# Mutating a minibinder against a bacterial two-component response regulator

Target, a bacterial two-component system response regulator (possibly a single domain): MPQSANILVIEDEEPMRVLLAAELADEGYDVVTAASGEEGLALFDAKRPDLVILDIKMAGIGGMKTLELMRERTLDVPVLLFTAYPEYKQDFNAWASDDYVVKSSDMAPLKEKIRFHLSARRNR

Starting minibinder: DMIKDILEILRPYAEKFPGDEKLQIYFNAAEAMYQKSLKDEEQAKLQLEVTIKLIERTIKVVVRLLQ

All structures and binding effects here were computed, not measured.

## 1. K16->R + I25->E + A32->K + Q43->H

Binder K16, in helix 1, had no stable target contact. In helix 2, I25 rested against target V18 and A32 grazed target P15, while loop residue Q43 brushed target A84.

Predicted affinity increased, and this variant became the parent sequence. K32 formed a salt bridge with target E14, H43 lay against target Y85, E25 kept the V18 contact, and R16 stayed off the interface. The new charge pair and ring contact probably helped, although neither was tested alone.

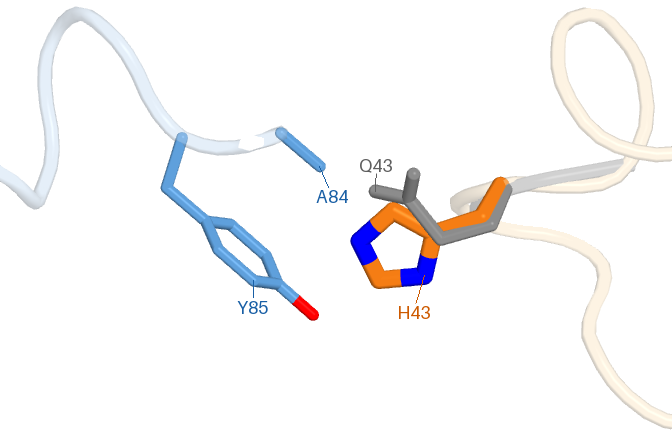
Q43->H beside target A84 and Y85, with the old side chain gray, the new one orange and target residues blue. Each close-up shows one of several predicted models, with close polar atoms joined by dashes; the text follows the consensus of the predictions, so the two can differ.

## 2. K36->A + A44->L + E56->Q + V63->I

K36, in helix 2, lay against target E13 and formed a salt bridge with it. The other three residues, in helix 3, had no lasting target contacts.

The calculation strongly disfavored this variant. None of the new side chains engaged the target. Losing the E13 bridge was the likeliest cause, since alanine has neither the charge nor the reach of lysine.

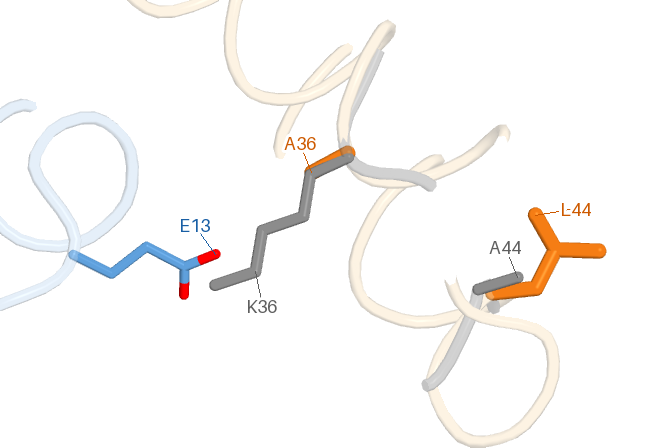
K36->A and A44->L, shown with target E13.

## 3. K32->Y + E42->H + L46->I + K53->E

K32 paired with target E14, and loop residue E42 skimmed target Y85. In helix 3, L46 contacted target K103 and S104, and K53 lay across target L19 and S105.

This variant was far inferior by the score and could not be placed reliably on the target. Removing two positive charges and adding a negative one may have suited this acidic surface poorly, but the mutations could not be separated.

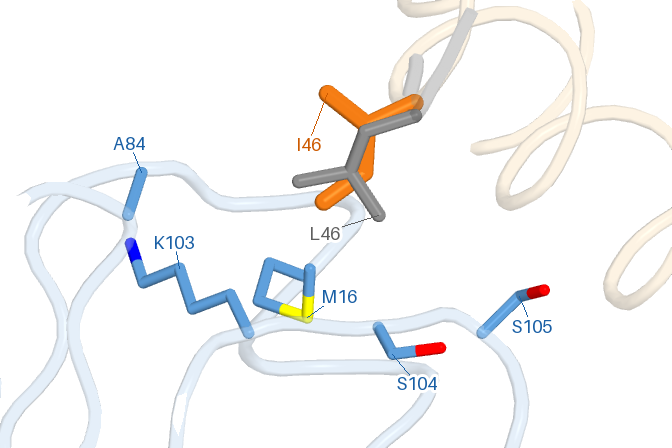
L46->I near target M16, A84, K103, S104 and S105.

## 4. E42->W + R57->K

E42 only brushed target Y85. R57, in helix 3, rested on target A22 and formed salt bridges with target E23 and D26.

Predicted binding was much weaker. Yet K57 kept both bridges and touched target L19, A22 and E23, while W42 settled against Y85 and binder H43 lost that contact. The contacts did not clearly explain so large a drop. Tryptophan may have displaced H43, or lysine may have bridged the two carboxylates less well than arginine's broad guanidinium group.

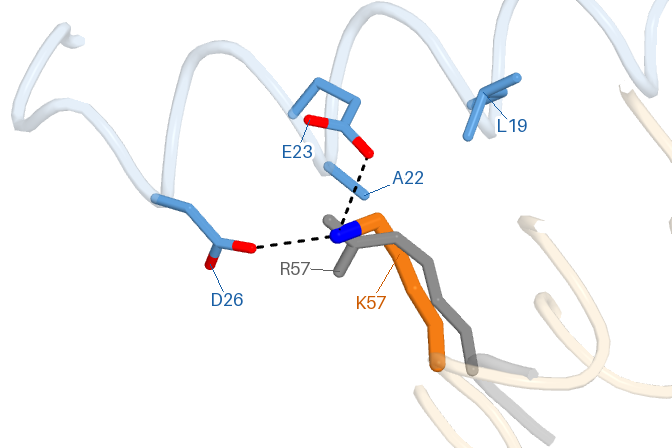
R57->K with target L19, A22, E23 and D26.

## 5. A29->V + L46->N

A29, in helix 2, sat against target P15 and V18, and L46 against target K103 and S104.

The variant underperformed badly in silico, yielding no trustworthy complex. Branched valine may have crowded a space sized for a methyl group, and asparagine offered less hydrophobic surface than leucine. Either could have been responsible.

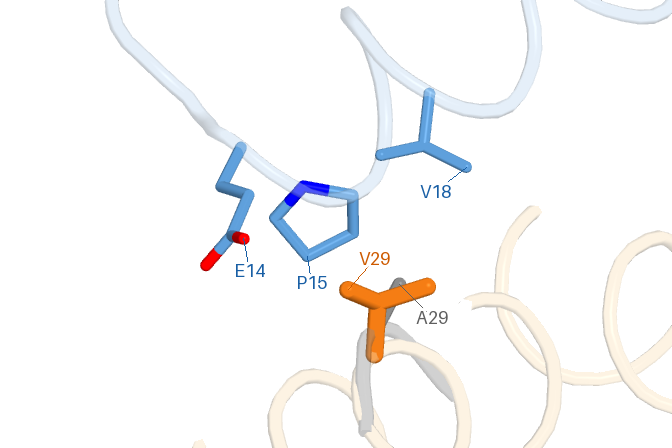
A29->V beside target E14, P15 and V18.

## 6. E25->L + R57->I

E25 contacted target V18, while R57 touched target A22 and paired with target E23 and D26.

Predicted affinity decreased sharply. L25 still met V18, but I57 only grazed target L19 and A22. Trading two salt bridges for a short, uncharged side chain probably accounted for much of the loss.

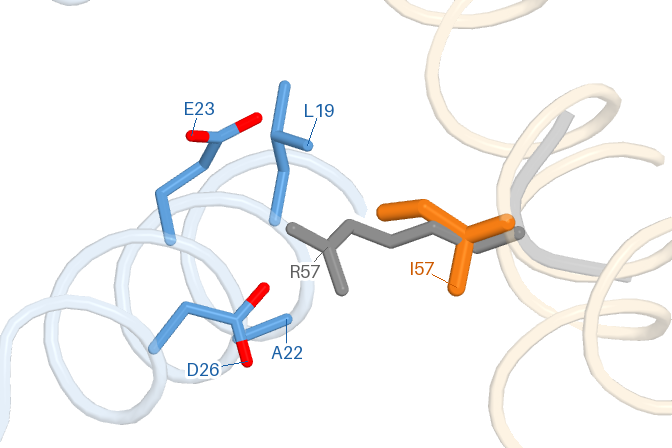
R57->I with target L19, A22, E23 and D26.

## 7. K32->Y + K53->Y

K32 bridged to target E14, and K53 stretched across target L19 and S105.

The calculation heavily disfavored the pair and found no dependable binding orientation. Tyrosine could not supply the charge for E14, and its rigid ring may have fitted poorly where either flexible lysine had been.

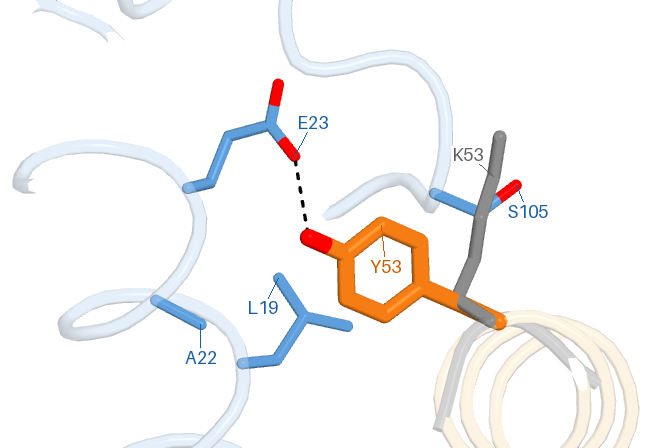
K53->Y near target L19, A22, E23 and S105.

## 8. E25->Q + K32->H + E42->K + E49->N

E25 touched target V18, K32 paired with target E14, and E42 skimmed target Y85. E49, in helix 3, hydrogen-bonded to target S105.

Predicted binding was weaker. Q25 and K42 kept similar contacts, but H32 leaned on target P15 without bridging to E14, and the shorter N49 scarcely reached S105. The two lost polar interactions were the likely cost.

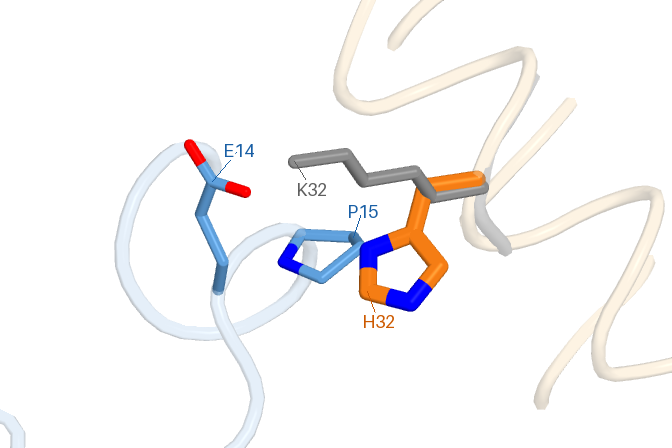
K32->H beside target E14 and P15.

## 9. M33->S + E42->N + L46->M + E49->Q

M33, in helix 2, covered target E13 and P15. E42 brushed target Y85, L46 met target K103 and S104, and E49 hydrogen-bonded to target S105.

Predicted affinity was essentially unchanged, and the parent sequence was retained. S33 kept P15, M46 kept K103, and N42 left the interface. Q49 preserved the hydrogen bond, suggesting that reach mattered more than charge there. Elsewhere, binder K32 gained packing against target E14, and target P15 contacted binder V50 in place of A29, so gains may have offset losses.

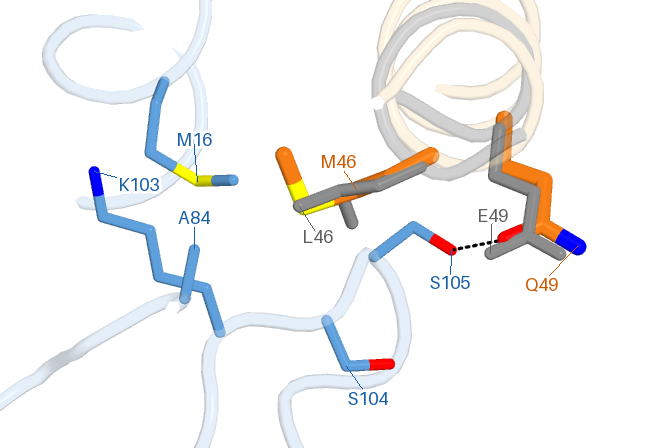
L46->M and E49->Q with target M16, A84, K103, S104 and S105.

## 10. Y26->I + M33->F

Y26, in helix 2, lay over target V18 and A22, and M33 over target E13 and P15.

This variant was inferior by the score. F33 kept both of methionine's partners, whereas I26 made only glancing contact with V18. Binder L46 and V50 gained target M16, but H43 lost target Y85. Isoleucine probably could not cover the patch that the tyrosine ring had spanned.

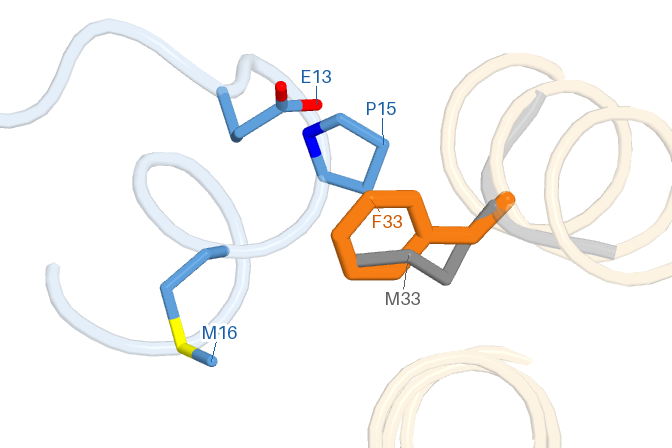
M33->F beside target E13, P15 and M16.

## 11. K32->N + K36->Y + V50->L + R57->N

K32, K36 and R57 supplied the salt bridges to target E14, E13 and the E23/D26 pair, respectively. V50, in helix 3, touched target L19.

The variant fell far short of the parent sequence in silico. N32 hydrogen-bonded to E14, Y36 lay against E13 and target P15, and L50 reached target M16, L19 and S105. N57 merely brushed L19 and target A22, and binder M33 lost E13. The added packing apparently could not make up for removing every salt bridge.

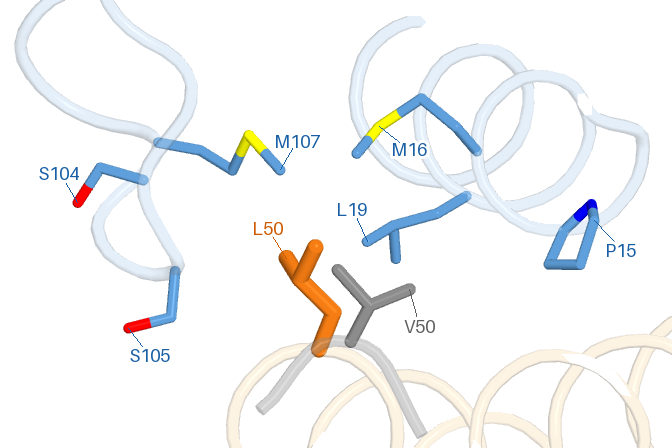
V50->L among target P15, M16, L19, S104, S105 and M107.

## 12. Q47->K + V63->E

Both positions lay in helix 3. Q47 grazed target E13, and V63 had no persistent target contact.

The calculation favored this variant, which became the new parent sequence. Neither new side chain held a contact with the target, but in the binder's loop E42 gained a hydrogen bond to target Y85 and H43 gained packing against target A84. The benefit therefore seemed indirect, perhaps a better-seated loop or a longer-range attraction between K47 and the acidic surface.

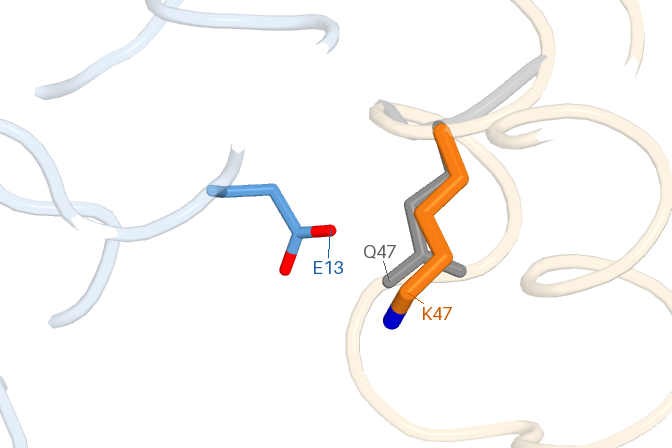
Q47->K shown with target E13.

## 13. A29->G + E42->N

A29 nestled against target P15 and V18. E42 now both lay against target Y85 and hydrogen-bonded to it.

Predicted affinity decreased. G29 only skimmed P15, and N42 kept the hydrogen bond but not the packing. E42->N had been tolerated in variant 9, pointing toward glycine, which removes a methyl group and tends to destabilize helices. However, E42 had more to lose in this parent sequence.

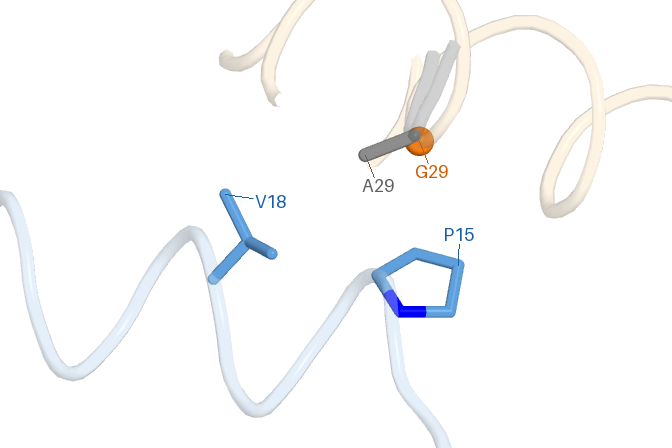
A29->G beside target P15 and V18.

## 14. E42->Y + L54->Y

E42 engaged target Y85, and L54, in helix 3, sat against target P15 and L19.

By the score, the variant was markedly inferior, and its placement on the target was uncertain. Tyrosine may have been too bulky for leucine's hydrophobic site, though disturbance of the loop could also have contributed.

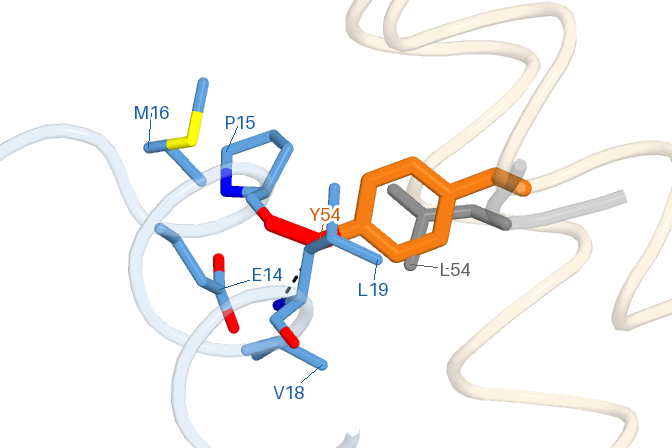
L54->Y near target E14, P15, M16, V18 and L19.

## 15. E25->Y + A29->V + H43->E + L46->A

E25 touched target V18, and A29 touched target P15 and V18. H43 rested on target A84 and Y85, and L46 on target K103 and S104.

The calculation strongly disfavored this combination and gave no credible complex. As in variant 5, valine at 29 came with a smaller residue at 46, so crowding and lost packing both remained plausible. Removing the histidine ring may have added to the cost.

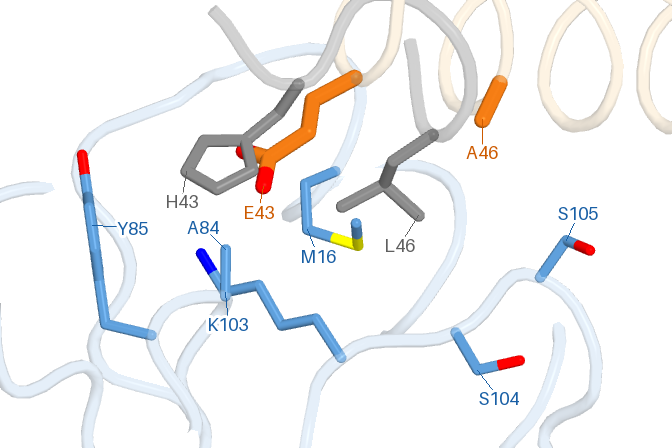
H43->E and L46->A, laid onto the parent sequence's pose, with target M16, A84, Y85, K103, S104 and S105.

## 16. E25->N + A29->M + E42->W + V50->T

E25 and A29 both met target V18, with A29 also on target P15. E42 engaged target Y85, and V50 touched target L19.

Predicted binding was far weaker, with no well-defined docking arrangement. Methionine may have overfilled position 29, and threonine put a hydroxyl at a hydrophobic site. E42->W had also appeared in the much weaker-scoring variant 4, so no single cause stood out.

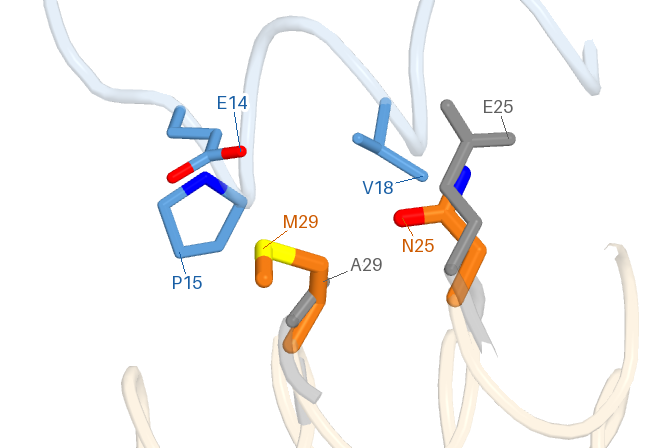
A29->M and E25->N beside target E14, P15 and V18.

## The resulting design

Variant 12 was the best overall, carrying K16->R + I25->E + A32->K + Q43->H + Q47->K + V63->E. It was far superior to the starting design by the score, and its interface was predicted with confidence.

Final sequence: DMIKDILEILRPYAERFPGDEKLQEYFNAAEKMYQKSLKDEEHAKLKLEVTIKLIERTIKVVERLLQ

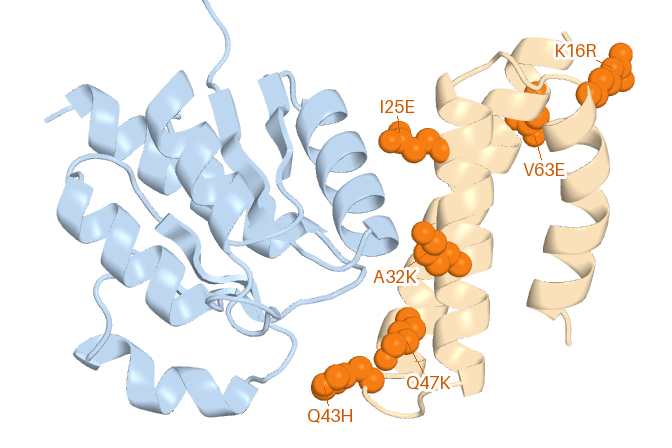
The final complex, with the target pale blue, the binder pale orange and side chains that differ from the start as orange spheres.

## What the predictions favored for this target

The predictions favored long, positively charged binder side chains facing the target's acidic residues: K32 for E14, K36 for E13, and R57 for E23 and D26. Every variant replacing one of them underperformed, even with lysine at 57, although each carried other mutations too.

Between these charges, the target's hydrophobic P15, V18, L19 and A22 were best matched by an aromatic ring at binder position 26, alanine at 29, valine at 50, the lysine chain at 53 and leucine at 54. Along the target's loops, the calculation favored binder E42 and H43 at Y85, leucine or methionine at 46 against K103, and glutamate or glutamine at 49 to reach S105. Position 33 tolerated serine within one combination.

The predictions argued against removing salt bridges, enlarging or shrinking A29, shortening L46, and placing aromatic rings at binder positions 32, 42, 53 or 54. Because mutations always came in groups, these preferences remained inferences.